The surface covered by this binder was mostly loops, with a few strand and helix residues, on a DUF1203 domain-containing protein from Pseudomonadota. It offered both positively charged side chains and nonpolar patches. Every structure and binding effect described here was computed, and nothing was measured.

The target's sequence was: MAYRIEGLPYQAFAGLFDLSDEDLENRGMKRVVATSDRGFPCRVSLADAKAGDELILLNHISHDVATPYRSAYAIYVSKRAEMAVHVDREPPVFAGRPLGLRGFGTDGMLKDARLAMPGEADGKIRDLLADPRIATIHAHNAAHGCFVARIDRDDTGDAA

The starting design, a helical minibinder of 81 residues, was: SGRMTAEEFVDLLLDSVEGEDNEIVDQNQDKFQEAYRRFAASGDPDEFLEGALEHFPRELVQKFEPFFRVLLAWVWRKYLR

The two are predicted to dock like this:
Amino acid sequence: MAYRIEGLPYQAFAGLFDLSDEDLENRGMKRVVATSDRGFPCRVSLADAKAGDELILLNHISHDVATPYRSAYAIYVSKRAEMAVHVDREPPVFAGRPLGLRGFGTDGMLKDARLAMPGEADGKIRDLLADPRIATIHAHNAAHGCFVARIDRDDTGDAA
Amino acid sequence: SGRMTAEEFVDLLLDSVEGEDNEIVDQNQDKFQEAYRRFAASGDPDEFLEGALEHFPRELVQKFEPFFRVLLAWVWRKYLR
């Protein structure tokens, strides 16, 4: 079973970078500049921003469903980020990072979950996707709880 | 694999946190390395936490205490015994 991990669409955030700091703060958002090459993971590129890069910190609804598991929390998005696509491999943003993996069914209800310590994400993703109840996996930073990426089965090469 | 060094532990910690908390760890790597060495020598996560409290406000340390305990337990089982 192959899996696919896509970043968020940049266009959903592009206009935010044209706003003043005051306008951003009035929307509950914050412009930041990355202070190092790690610790500022972009959810569009699925990679850490580099020192000096401009980002927006904003509340993102990662699980927008009418169930008790509806979820939103803070994420970073880098200015001019290119949306990543990774097939059957972990994106750079997962490297070294403990992750909570949440397996949801098509009804939006949590069916199973894993804590993936460094090096464990690929195997635990495959374990979860072996369960036919799970339609999608959301990866979250284990320390802060921030959404990192959505993980789906990759059916691109499959014939019915 | 080999024993995890204090430098490797701090690298793991730097990958674990985002934003302002990442900045704090990055600017204080030596203090976290020292706290880790106390933990590595004893197997006692309280040694790490007390080492951190020597340099950081209690509120900050308490914010991450559950995460530190999980991370340190995993490091001990996998790398230190």
């Amino acid at each position: 079973m192959a899996y696919r991990i896509e970043g968020l669409p940049y266009q959903a955030f592009a206009g935010l970078f044209d706003l003043s700091d005051e306008d951003l703060e009035n929307r509950g958002m914050k412009r930041v500049v990355a202070t190092s090459d790690r610790g500022f993971p972009c959810r569009v590129s699925l990679a850490d921003a580099k020192a000096g890069d401009e980002l927006i910190l904003l509340n993102h609804i990662s699980h927008d469903v009418a169930t008790p598991y509806r979820s939103a929390y803070a994420i970073y998005v880098s200015k001019r980020a290119e949306m990543a696509v990774h097939v059957d491999r972990e994106p750079p943003v997962f490297a070294g990072r403990p992750l909570g993996l949440r397996g949801f069914g098509t009804d939006g209800m949590l069916k199973d979950a894993r804590l993936a310590m460094p090096g464990e994400a690929d195997g635990k993703i495959r374990d979860l996707l072996a369960d036919p109840r799970i339609a999608t996996i959301h990866a979250h930073n284990a320390a802060h709880g921030c959404f990192v990426a959505r993980i789906d089965r990759d059916d691109t090469g499959d014939a019915a | 694999s080999g024993r995890m060094t204090a430098e490797e532990f701090v690298d793991l910690l730097l990958d674990s946190v985002e934003g302002e908390d990442n900045e704090i760890v990055d600017q204080n790597q030596d203090k976290f390395q020292e706290a880790y060495r106390r933990f590595a020598a004893s197997g006692d996560p309280d040694e790490f936490l007390e080492g951190a409290l020597e340099h950081f406000p209690r509120e900050l340390v308490q914010k991450f205490e559950p995460f530190f305990r999980v991370l340190l337990a995993w490091v001990w089982r996998k790398y230190l015994r």

Each round altered the best design so far, the baseline. The first change, D15N, improved predicted binding and was kept. In helix 1, the binder's Asp15 had formed a salt bridge with the target's Arg38. Asn15 gave that up but still lay against Gly96 and retained a backbone hydrogen bond with Arg97, so the bridge appeared dispensable.

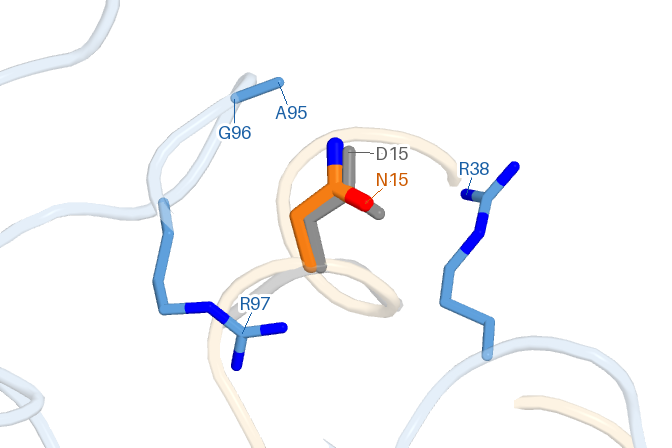
D15N, with the old side chain gray, the new one orange, and target residues Arg38, Gly96 and Arg97 blue. Here and below, any dashes link polar atoms that lie close in one sampled model; the text goes by what most predictions agree on, which may be fewer bonds.

Round two, N15Y/D26E, underperformed in silico. Tyr15 added packing against the target's Arg38, and Glu26 in helix 2 formed a salt bridge with it. However, the binder's Leu12 and Glu23 lost their packing against the target's Pro118 and Phe40, respectively, which may have outweighed those additions.

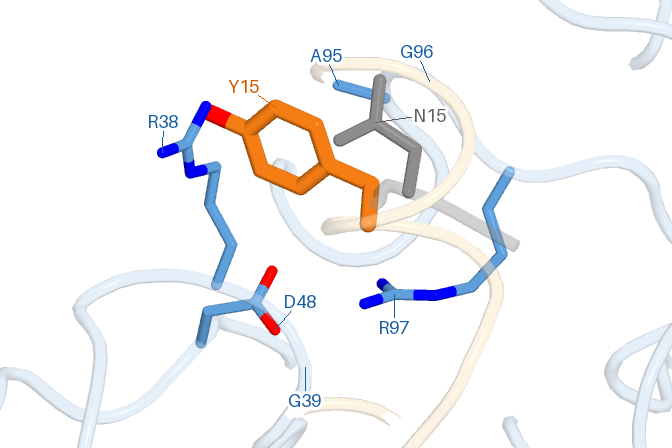
N15Y beside target residues Arg38, Gly96 and Arg97.

N15L alone brought a predicted loss. Like tyrosine, leucine leaned on the target's Arg38, and the same Pro118 and Phe40 contacts disappeared. Position 15 seemed to suit a small, neutral, polar side chain better than a hydrophobic one.

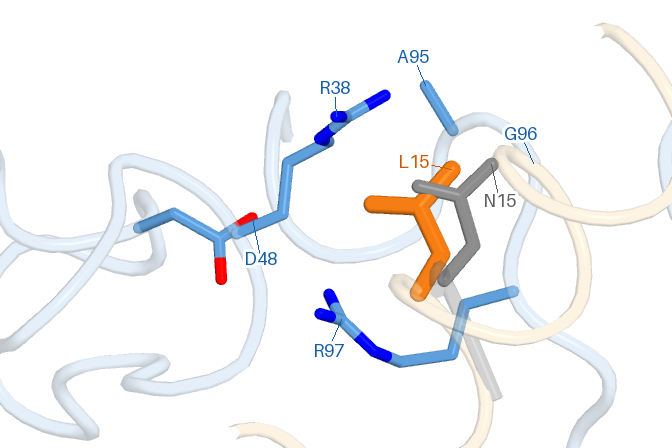
N15L near the target's Arg38, Gly96 and Arg97.

With D26E/K63E, the modelled interaction got stronger, and both changes joined the baseline. Asp26 had only grazed the target's Ser36, and neither Glu26 nor position 63, in helix 4, held a lasting contact. Added negative charge may have suited this arginine-bearing surface, but neither change was tested alone.

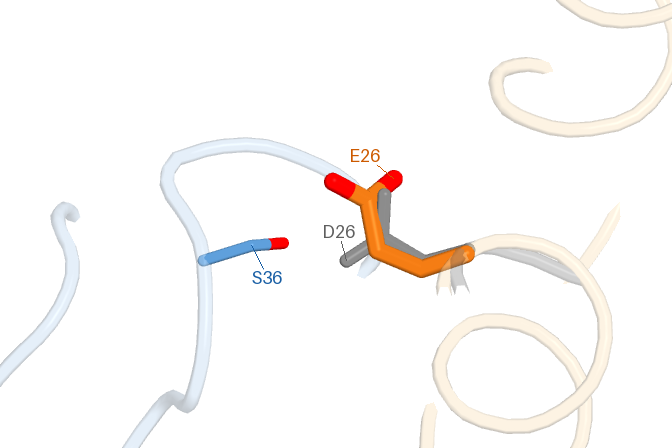
D26E with the target's Ser36.

In round five, G19I sharply reduced predicted binding. Gly19, in the binder's loop after helix 1, had hydrogen-bonded to the target's Gly39, backbone to backbone. The variant could not be placed reliably, perhaps because so close an approach left no room for a branched side chain.

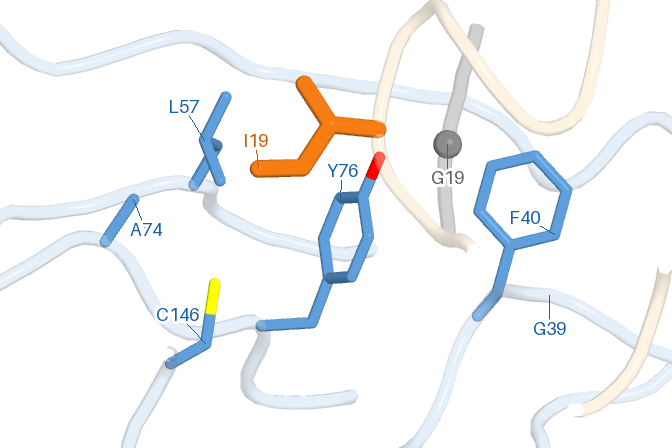
G19I among target residues Gly39, Phe40, Tyr76 and Cys146.

Next came N15D/P66D, which was expected to hurt. Asn15, by now hydrogen-bonded to the target's Arg38, gave way to the original salt-bridging aspartate, while position 66 in helix 4 stayed off the interface. The result agreed with round one, although removing the proline could also have mattered.

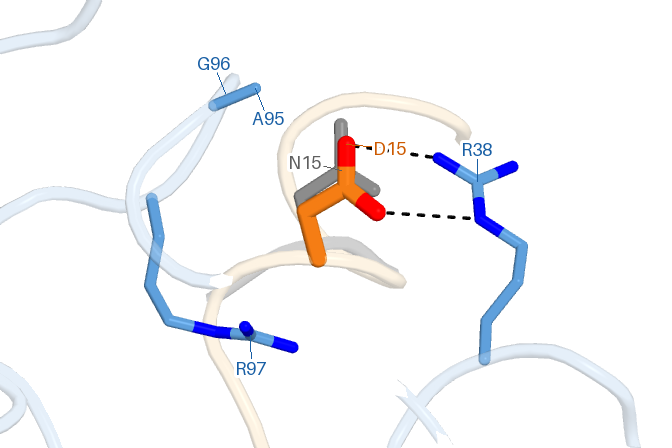
N15D alongside the target's Arg38, Gly96 and Arg97.

V70F weakened the modelled interaction. In helix 4, Val70 had just brushed the target's Leu115, whereas Phe70 packed against both Leu115 and Met117. Yet the binder's Phe67 came away from the target's Pro98, and Glu18 from His144, suggesting that the larger ring disturbed the existing fit.

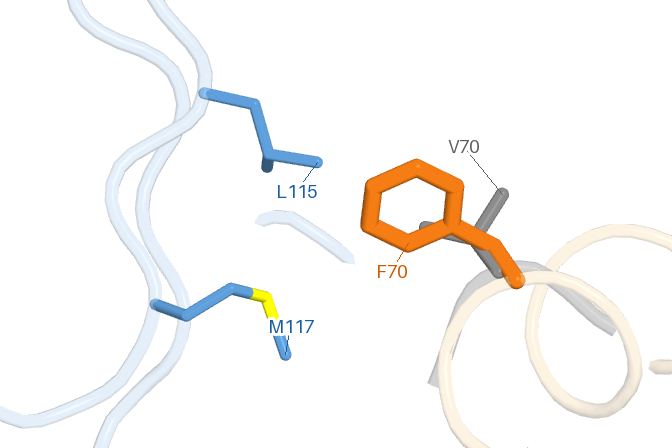
V70F beside target residues Leu115 and Met117.

Round eight, E23H/W74L, produced a large predicted loss. In helix 2, Glu23 had hydrogen-bonded to the target's Thr35 and rested against Phe40, and His23 did neither. In helix 4, replacing Trp74 with leucine kept contact with the target's Met117 but traded Pro118 for Leu115. Either change could have been responsible.

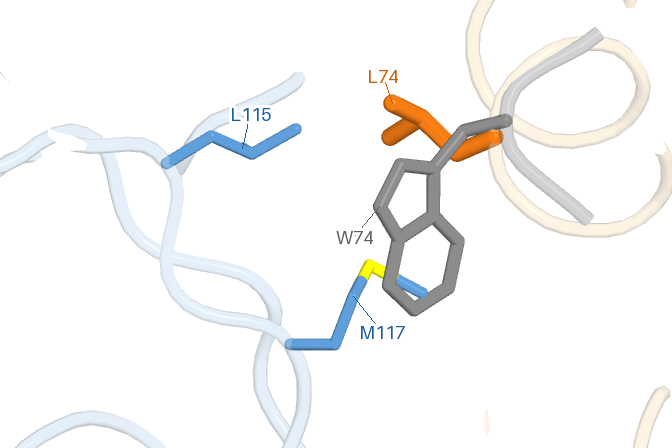
W74L near the target's Leu115 and Met117, with the old binder laid onto the new pose.

E23V/A52L left predicted binding essentially unchanged, and the baseline stood. Val23 lost the hydrogen bond and only skimmed the target's Thr35 and Phe40, while position 52 in helix 3 made no consistent contact. Glu23 therefore looked replaceable, hinting that the previous loss came from introducing histidine or removing tryptophan.

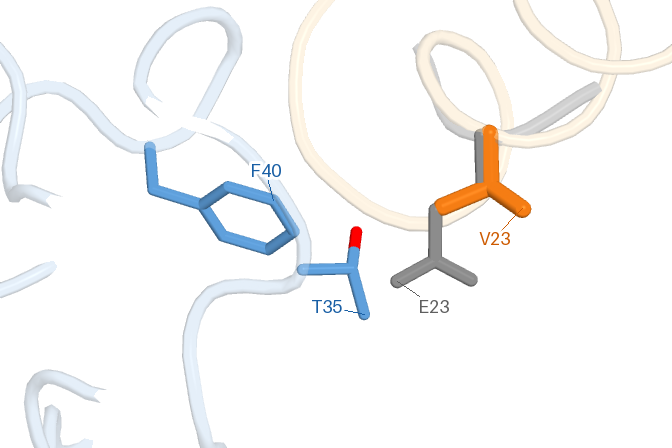
E23V with target residues Thr35 and Phe40.

The pair E23D/F64Y underperformed badly in silico. Asp23 kept the hydrogen bond to the target's Thr35 but lost its packing. In helix 4, Phe64 had touched the target's His144, and Tyr64 added a hydrogen bond to it and contact with Ala143. Meanwhile, the binder's Glu18 and Asp21 lost hold of His144, so the new hydroxyl may have upset the arrangement there.

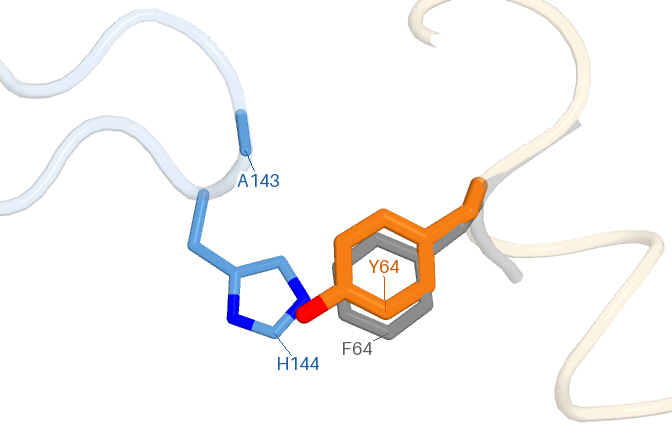
F64Y next to the target's Ala143 and His144.

In round eleven, E18G/L71F was expected to hurt severely, and no dependable bound structure emerged. From the binder's loop, Glu18 had made a salt bridge with the target's Arg43, hydrogen-bonded to Asn141, and packed against Pro41 and His144. Glycine removed that side chain altogether, though enlarging Leu71, which had lightly touched the target's Pro98 and Met117, may have contributed.

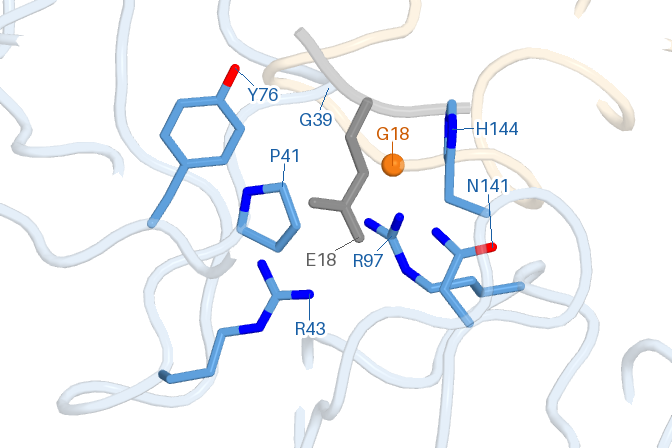
E18G near the target's Pro41, Arg43, Asn141 and His144, with the variant laid onto the earlier design's pose.

D11W/E18L greatly reduced predicted binding, again leaving the binder's placement uncertain. The pair removed the acids behind two salt bridges, from Asp11 in helix 1 to the target's Arg38 and from Glu18 to its Arg43. Hydrophobic replacements could supply neither, but their separate costs remained unknown.

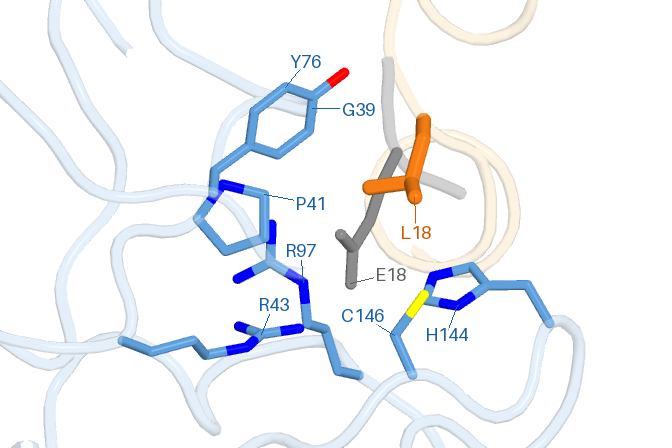
E18L among target residues Pro41, Arg43 and His144.

With E18R/E23D, the modelled interaction got much weaker. Arg18 found packing against the target's Gly39, Tyr76 and Cys146, but brought positive charge close to Arg43. Asp23 again kept only its Thr35 hydrogen bond, and the binder's Glu20 lost its salt bridge to the target's Lys30. Repulsion was a plausible cause, although E23D had also featured in an earlier large predicted loss.

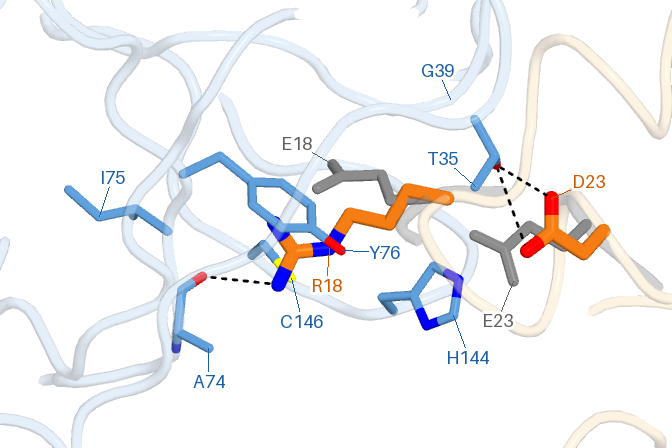
E18R/E23D with the target's Thr35, Gly39, Tyr76, His144 and Cys146.

Round fourteen, S16Y/F67Y, gave a steep predicted loss and no trustworthy complex. Ser16, ending helix 1, had made a backbone hydrogen bond with the target's Asn141, while Phe67 in helix 4 had nestled against Pro98, Ala142 and Ala143. Crowding at position 16, or a hydroxyl in that nonpolar patch, could have explained it.

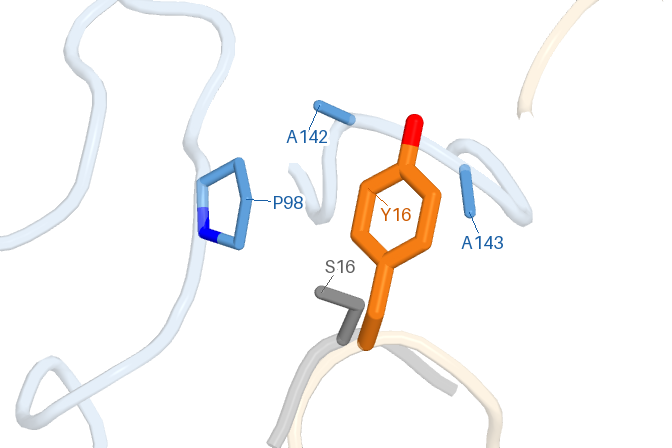
S16Y near target residues Pro98, Ala142 and Ala143.

V17F/G51A outperformed the baseline in silico and was adopted. In the binder's loop, Val17 had made only glancing contacts, whereas Phe17 settled against the target's Ala143 and His144. The binder's Glu26 also gained a hydrogen bond to the target's Ser36. The ring may have filled spare room, though Ala51, away from the interface, could have helped by steadying helix 3.

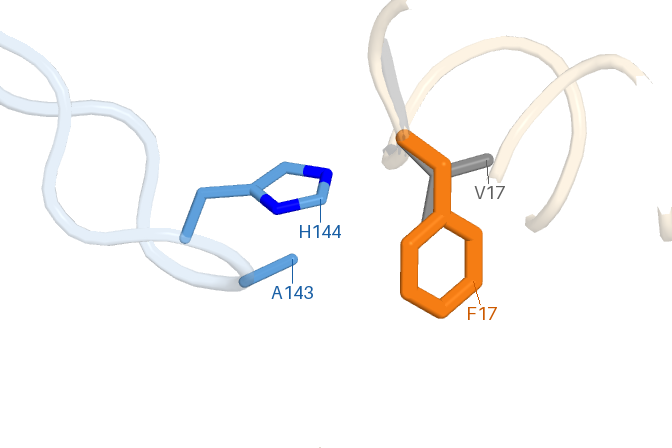
V17F beside the target's Ala143 and His144.

The best design thus carried D15N/V17F/D26E/G51A/K63E, with a confidently modelled interface and a large predicted gain over the start.

Its sequence was: SGRMTAEEFVDLLLNSFEGEDNEIVEQNQDKFQEAYRRFAASGDPDEFLEAALEHFPRELVQEFEPFFRVLLAWVWRKYLR

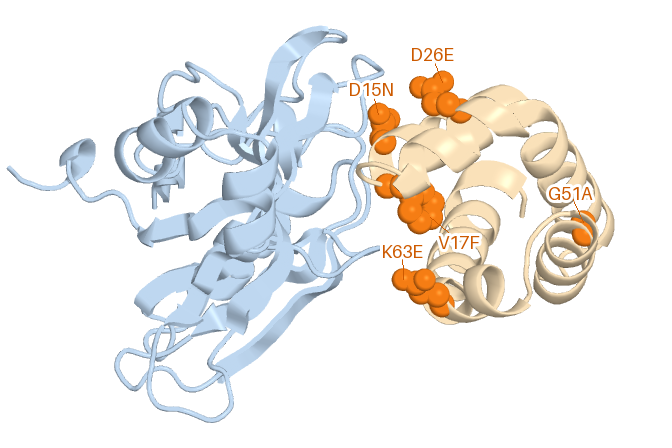
The whole final complex, with the target pale blue, the binder pale orange, and side chains that differ from the start as orange spheres.

So what did this target want from a binder? In the binder's loop, the predictions favored an aromatic Phe17 against the target's Ala143 and His144, an acidic Glu18 facing Arg43, and a tiny Gly19 against Gly39. In helix 1, they favored neutral Asn15 beside the target's Arg38, with Asp11 supplying the salt bridge. From helix 4, the rings of Phe64, Phe67 and Trp74 covered the target's His144, Pro98 and Met117, respectively. Of these preferences, only those at positions 15 and 19 rested on single changes.

The predictions argued against bulk at position 19, hydrophobic residues at 15 and phenylalanine at 70, and, less directly, against losing the acid at 18 or putting tyrosine at 16, 64 or 67. Extra contacts often brought no predicted gain when established ones were lost along the way.